The target was a DUF5348 domain-containing protein from Bacillus.

Target sequence: MELTVLNGGLKENRLRLVPKRIRIKKAPVEHIWYHKYIGEEFDVVDIDTYGNVRIYTNIELEHSGWLPLSDCTILKEG

Starting nanobody (VHH), numbered sequentially along the chain: DVQLQASGGGSVQAGGSLRLSCVASQNNIDRMLLGWYRQVPGSQRERVALILRSRIILAGSVEGRFTISRDNAKNSIYLQMNNLKPEDSAVYYCRALFGGTYWGQGTQVTVSS

A model of the two together, with the target as the first chain:
């Protein structure tokens, strides 16, 4: 059985939608890297099996990071 | 691994146009940070253009003259180069960043006065 992670674990018989764009809505502590980006929007470029998404905070400098989808508002799905 | 194949280089007179193409081996290129770089002998590769989803960065020296685009159905990115100048002469490379860094083979662009 292949594990498919969509929006933090959708049921197998659902249409498979993945987040494409998010806004960061919260962070658990101030020192976590994405706290300073609360309110900002980013394209989702990767998803893992644990409900995390990868974004680029600066494409020119190639800065990226992983954060839990539960700390985001989904703006666009595909 | 992502394999990239660049094409479309050539020789043109100043003021002319060329269109470079880069075909990727994977069909998920809309998730990749893709770009064009160029290099003259004796210098480091310099960034010309980047694209990620709908976000585009152009080097200041080419802004208004070059356009980068992506065609997901053809697994390709393009660099449309208009109003070419002798200073644009270089070997052009496409690059993909997707888990790792992958480079295409270079394609020579030569702009004559």
């Amino acid at each position: 059985m292949e594990l498919t992670v969509l929006n933090g674990g959708l049921k197998e018989n659902r249409l498979r939608l993945v987040p494409k764009r998010i806004r960061i809505k919260k962070a658990p502590v101030e020192h976590i890297w994405y706290h300073k980006y609360i309110g900002e929007e980013f394209d989702v470029v990767d998803i893992d099996t644990y409900g995390n998404v990868r974004i680029y905070t600066n494409i020119e400098l190639e800065h990226s990071g992983w954060l839990p989808l539960s700390d985001c508002t989904i703006l666009k799905e595909g | 691994d992502v394999q990239l194949q660049a094409s479309g280089g050539g020789s043109v007179q100043a003021g002319g146009s060329l269109r470079l193409s880069c075909v990727a081996s994977q069909n998920n290129i809309d998730r990749m940070l893709l770009g064009w770089y160029r290099q003259v002998p004796g210098s480091q590769r310099e960034r010309v253009a980047l694209i990620l989803r709908s976000r585009i960065i152009l080097a200041g020296s080419v802004e208004g003259r070059f356009t980068i685009s992506r065609d997901n159905a053809k697994n390709s990115i393009y660099l449309q180069m208009n109003n070419l100048k002798p200073e644009d002469s270089a070997v052009y490379y496409c690059r993909a960043l997707f888990g790792g860094t992958y480079w295409g083979q270079g394609t020579q662009v030569t702009v004559s006065s």

All structures and binding outcomes described here were predicted computationally, and none was measured.

The first step introduced R31K/L33V into the binder and was computed to be unfavorable. In the starting design, R31 rested against target V45, and L33 against target Y56 and I59. The variant could not be placed reliably, so weaker packing by the shorter side chains was only a possible cause. The starting design remained the current lead.

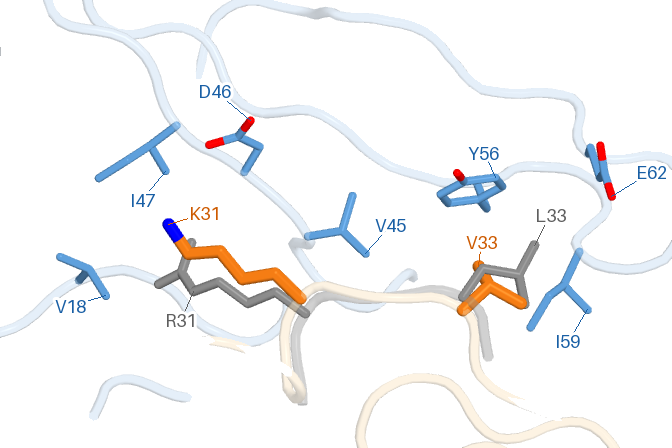
R31K/L33V near target V45, Y56 and I59, with old side chains in gray, new ones in orange and target residues in blue. In every panel, a dashed line is a polar contact in that particular model; some don't hold up in repeat predictions, and the text doesn't count them.

L33S/L50G came out far behind in the prediction, with no dependable binding mode. Binder L50 had only grazed target I59 and E60, whereas L33 had lain against Y56 and I59. Replacing both leucines with very small residues probably stripped nonpolar cover from this patch.

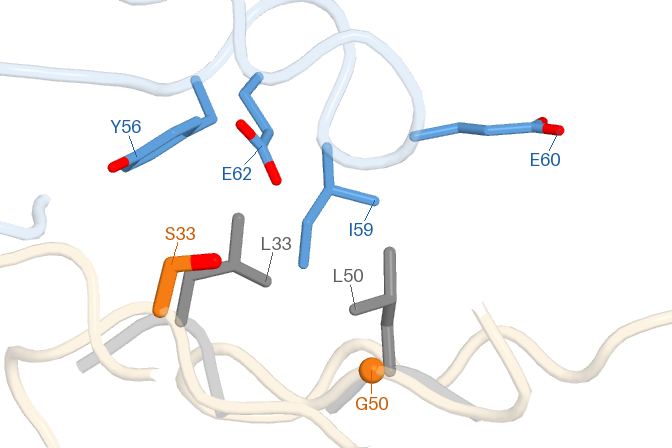
L33S/L50G beside target Y56, I59, E60 and E62.

R31H/R95Y was predicted to destabilize the complex greatly. Binder R95 had formed a salt bridge with target E62, which tyrosine could not reproduce, and R31 had touched target V45. No reliable structure emerged, and neither mutation could be blamed alone.

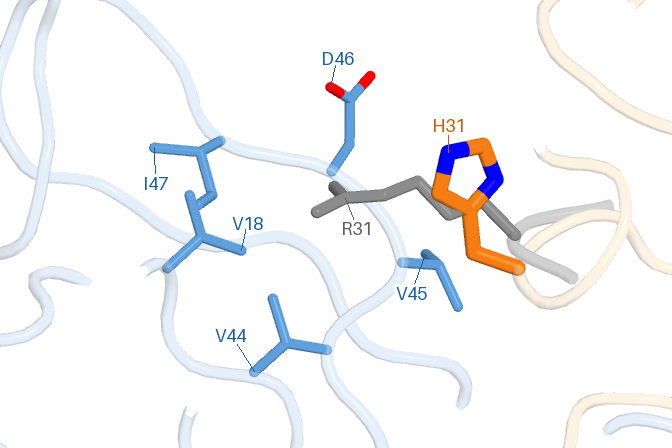
R31H laid onto the earlier design's pose, near target V44, V45 and D46.

The next step, R55V/R95K, came out behind the current lead in the prediction. R55 had leaned on target I59, and R95 had paired with target E62. Lysine kept the charge, so its shorter reach or the loss of the long side chain at 55 may have mattered, but the variant's placement was too uncertain to tell.

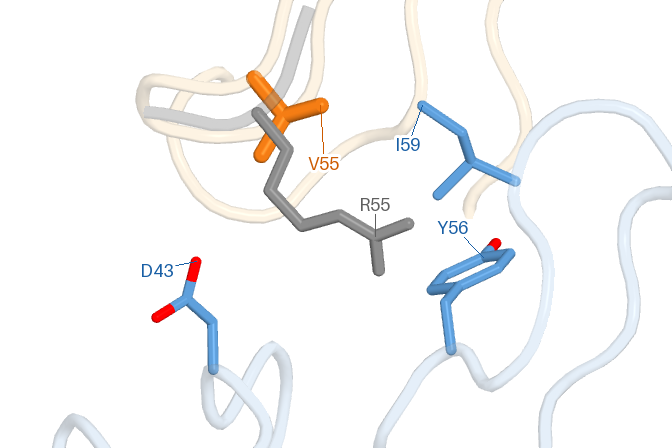
R55V with target D43, Y56 and I59.

S54K/I57V was computed to be strongly favorable and became the current lead. Position 54 made no stable target contact before or after, and V57 touched target I59 and E60 as isoleucine had, so the local contacts did not explain the gain. Elsewhere, binder N28 now met target E12, D30 formed a salt bridge with target K20, and R31 gained a hydrogen bond to the backbone of target L15. Binder R31 left target V45, and R53 lost its hydrogen bond to the backbone of target V44.

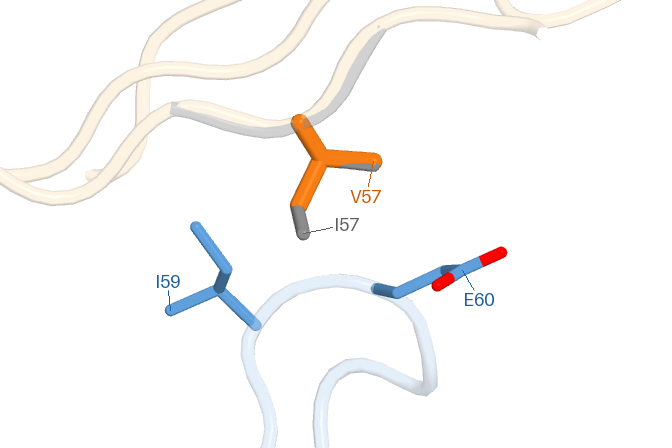
I57V beside target I59 and E60, with the old binder laid onto the new pose.

R31Y/L33I left the prediction essentially unchanged and was not kept. R31 had hydrogen-bonded to the target backbone at L15, V18, P19 and V44, whereas tyrosine lay against target L6, V44 and V45, perhaps compensating with nonpolar contact. I33 preserved the contacts with target Y56 and I59. Binder R53 gained hydrogen bonds to the target backbone at K20 and V44, while binder Y37 lost its bond to target E62.

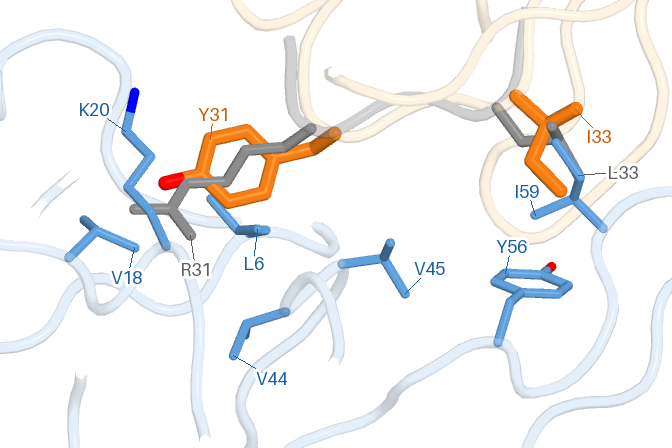
R31Y/L33I among target L6, V44, V45, Y56 and I59.

D30Y/R53M was predicted to destabilize the complex. D30 gave up its salt bridge with target K20, and tyrosine found no lasting partner. M53 touched target D43 and V45 but lacked arginine's salt bridges with D43 and E77. The lost ion pairs may have outweighed relief from the like charges that had faced each other, binder D30 with target E77 and binder R53 with target K20.

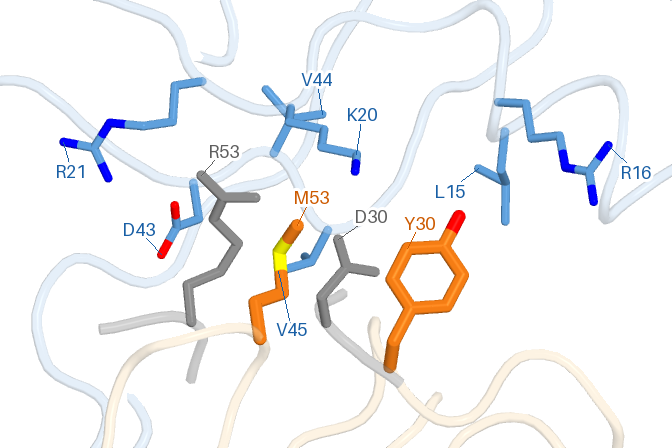
D30Y/R53M near target K20, D43 and V45.

With L33K/G99L, the design fell far behind in the prediction and had no well-defined pose. G99 had merely brushed target K11. Lysine at 33 put a charge where leucine had covered target Y56 and I59, a plausible penalty, although the step did not isolate it.

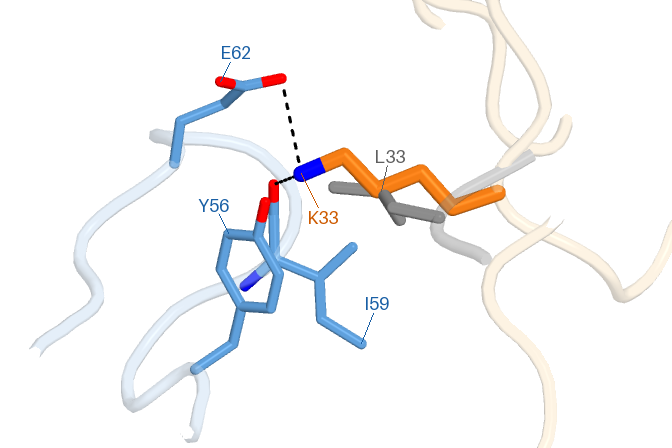
L33K beside target Y56, I59 and E62.

R95W/F98L was computed to be highly unfavorable. It removed the charge that paired with target E62 and the aromatic ring that lay against target K11 and L15. Either loss could have contributed, and no trustworthy complex was obtained.

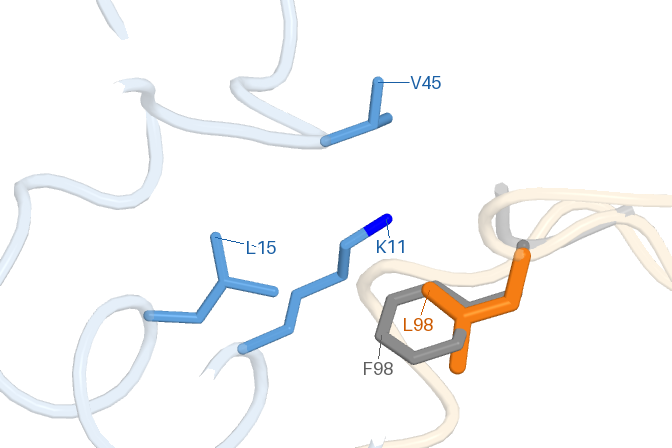
F98L laid onto the earlier design's pose, near target K11, L15 and V45.

R53A/G99R came out ahead in the prediction and joined S54K/I57V in the current lead. Where glycine had hardly reached the target, R99 contacted target G9, hydrogen-bonded to the backbone of L10 and formed a salt bridge with D46. A53 still touched target D43, shedding both arginine's salt bridges and its charge near target K20. Binder R31 added contacts with target V18 and V45, and L97 with target Y56, while F98 left target K11. The new arginine offered a likely explanation, but neither mutation was tested alone.

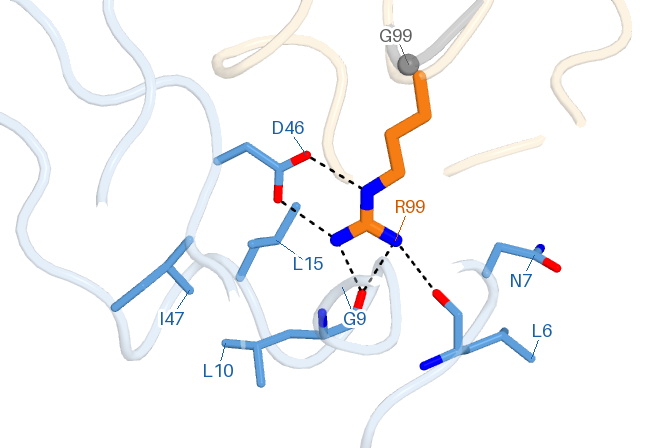
G99R with target G9, L10 and D46.

N27R/L33Y was predicted to destabilize the complex severely, and the binder's position became uncertain. N27 had made only marginal contact with target E12. Tyrosine may have been too bulky for the space that L33 occupied against target Y56 and I59.

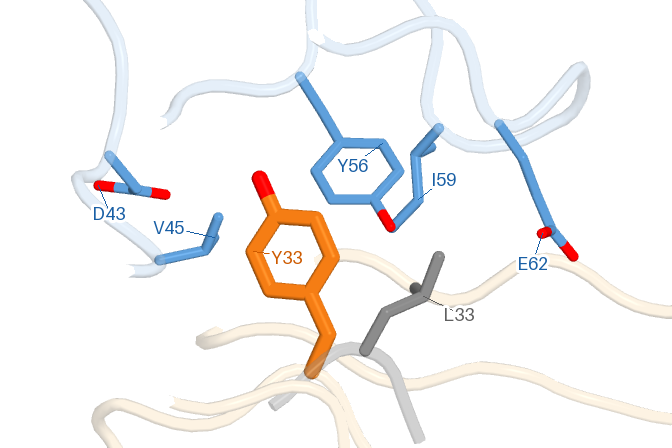
L33Y near target V45, Y56, I59 and E62.

The prediction put L97D/R99Y far behind the current lead. L97 had rested on target Y56 and E62, so aspartate would have brought a negative charge close to a glutamate. Tyrosine at 99 could not retain the salt bridge with target D46. Both explanations were inferences, as the variant had no reliable pose.

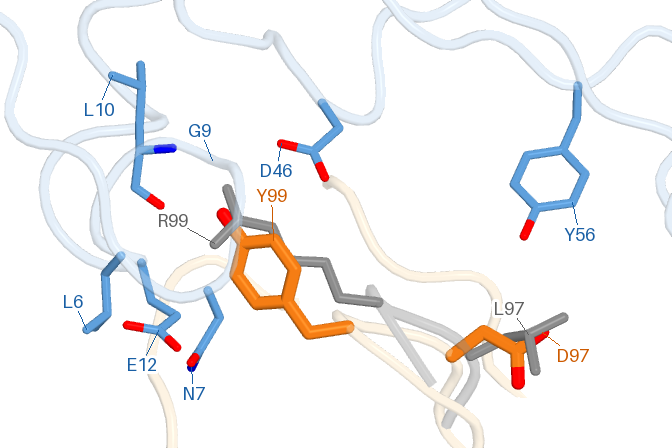
L97D/R99Y laid onto the earlier design's pose, with target G9, L10, D46 and Y56.

N28L/R31D was computed to be very unfavorable and yielded no convincing complex. N28 had contacted target E12 and L15. R31 had hydrogen-bonded to the target backbone at L15, V18, P19 and V44 while lying along V18, K20 and V45. A short, acidic aspartate probably supplied neither those bonds nor the packing seen earlier with tyrosine.

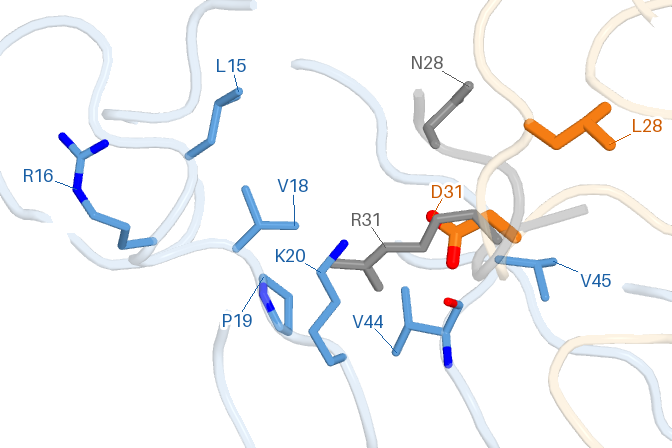
N28L/R31D among target L15, V18, P19, K20 and V44.

For L52R/F98Y, a large destabilization was predicted, with no settled binding mode. L52 had sat against target V45, Y56 and I59, a largely nonpolar surface that seemed poorly suited to arginine. The effect of adding a hydroxyl to F98, which had touched target L15, could not be separated.

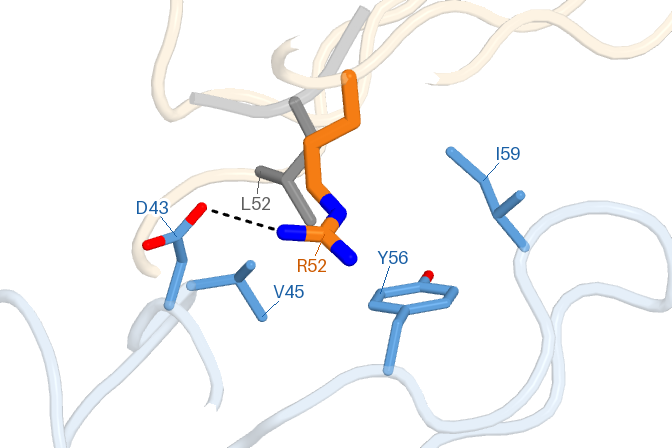
L52R beside target D43, V45, Y56 and I59.

Q26R/L52Y came out far behind in the prediction and could not be positioned with confidence. Q26 had contacted target E12, but any attraction offered by arginine did not rescue the pair. A tyrosine ring may have fitted poorly where L52 had met target V45, Y56 and I59.

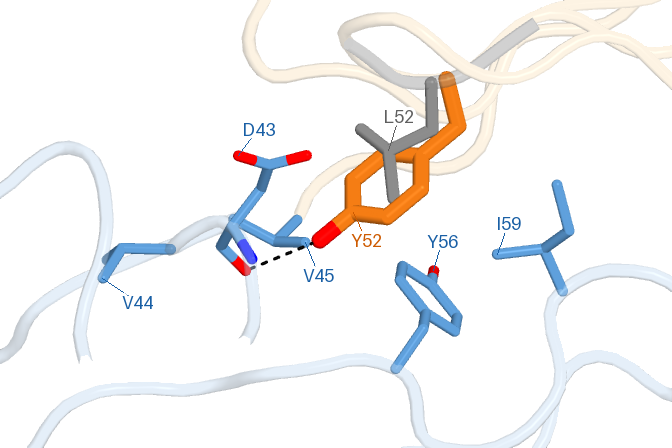
L52Y near target V45, Y56 and I59.

R31L/L33K was computed to be strongly unfavorable, leaving no credible structure. Leucine could not make the side-chain hydrogen bonds from R31 to the target backbone, and lysine again placed a charge at the position facing target Y56 and I59. Both could have contributed.

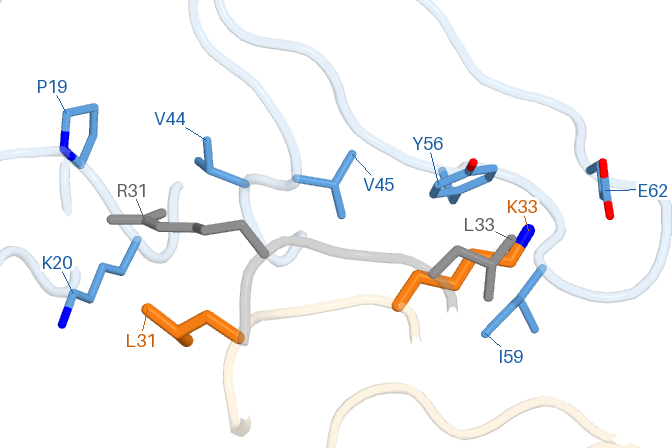
R31L/L33K with target P19, V44, V45, Y56 and I59.

A53Y/I56E came out about level in the prediction, and the current lead was retained. Y53 kept the contact with target D43 and added packing and a backbone hydrogen bond at target V44. I56 had only skimmed target I59, and glutamate made no persistent contact. Losses elsewhere may have offset the additions, as binder N28, R31 and L50 left target E12, K20 and I59, respectively.

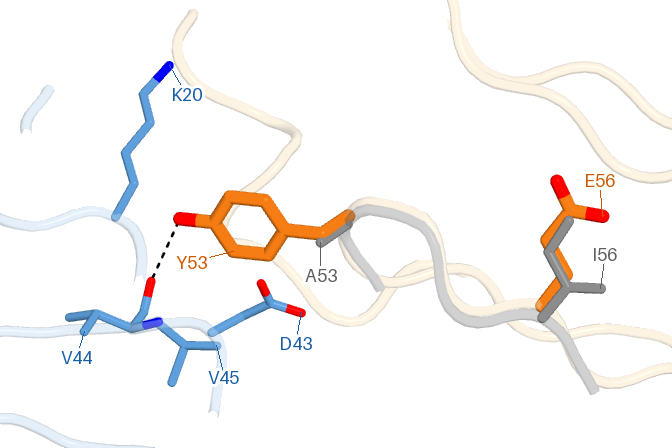
A53Y/I56E with target K20, D43, V44 and V45.

R31Q/L52E was predicted to be greatly destabilizing. Glutamine lacked the reach and charge with which R31 had engaged the target backbone, and glutamate introduced a charge where L52 had covered target V45, Y56 and I59. Without a dependable pose, these remained likely causes only.

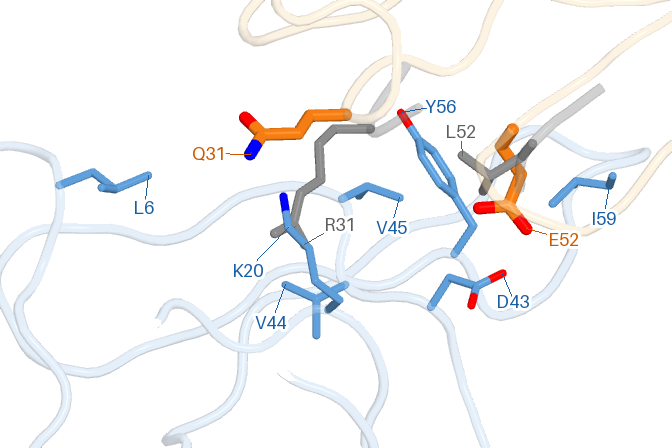
R31Q/L52E among target K20, V44, V45, Y56 and I59.

The best design overall carried R53A/S54K/I57V/G99R and came out far ahead of the starting nanobody in the prediction, with a confidently modelled interface.

Final sequence: DVQLQASGGGSVQAGGSLRLSCVASQNNIDRMLLGWYRQVPGSQRERVALILAKRIVLAGSVEGRFTISRDNAKNSIYLQMNNLKPEDSAVYYCRALFRGTYWGQGTQVTVSS

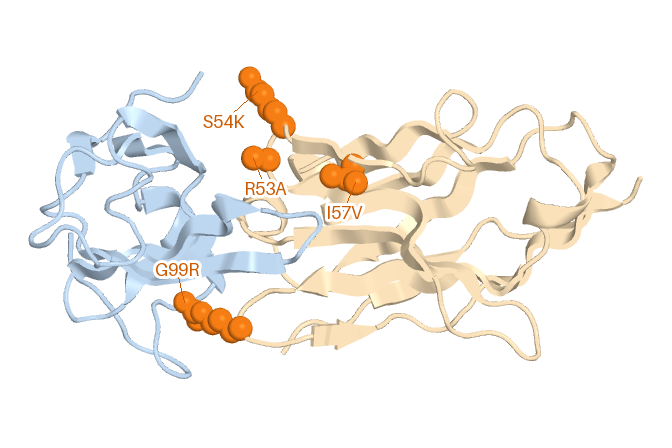
The final complex, with the target in pale blue, the binder in pale orange and side chains that differ from the start as orange spheres.

Taken together, the predictions favored medium-sized aliphatic side chains against the target patch formed by V45, Y56 and I59. Binder L33, L52 and L97 covered it, with L50, R55 and V57 also contacting I59. Isoleucine was tolerated at 33, whereas variants with smaller, charged or aromatic residues there fell behind, as did those with charged or aromatic residues at 52 or aspartate at 97. Because every step paired two mutations, these positional preferences were inferred.

Around that patch, the predictions favored complementary charges: binder D30 with target K20, R47 with target E60, R95 with target E62, and R99 with target D46. Binder N28 and F98 covered target L15. Position 31 appeared to need a large side chain, either arginine bonding to the target backbone or tyrosine lying against nearby nonpolar residues, while position 53 accepted both alanine and tyrosine. The changes to avoid, by these predictions, were adding charge or bulk over the nonpolar patch, shortening the side chain at 31, and replacing the charged residues at 30, 95 and 99.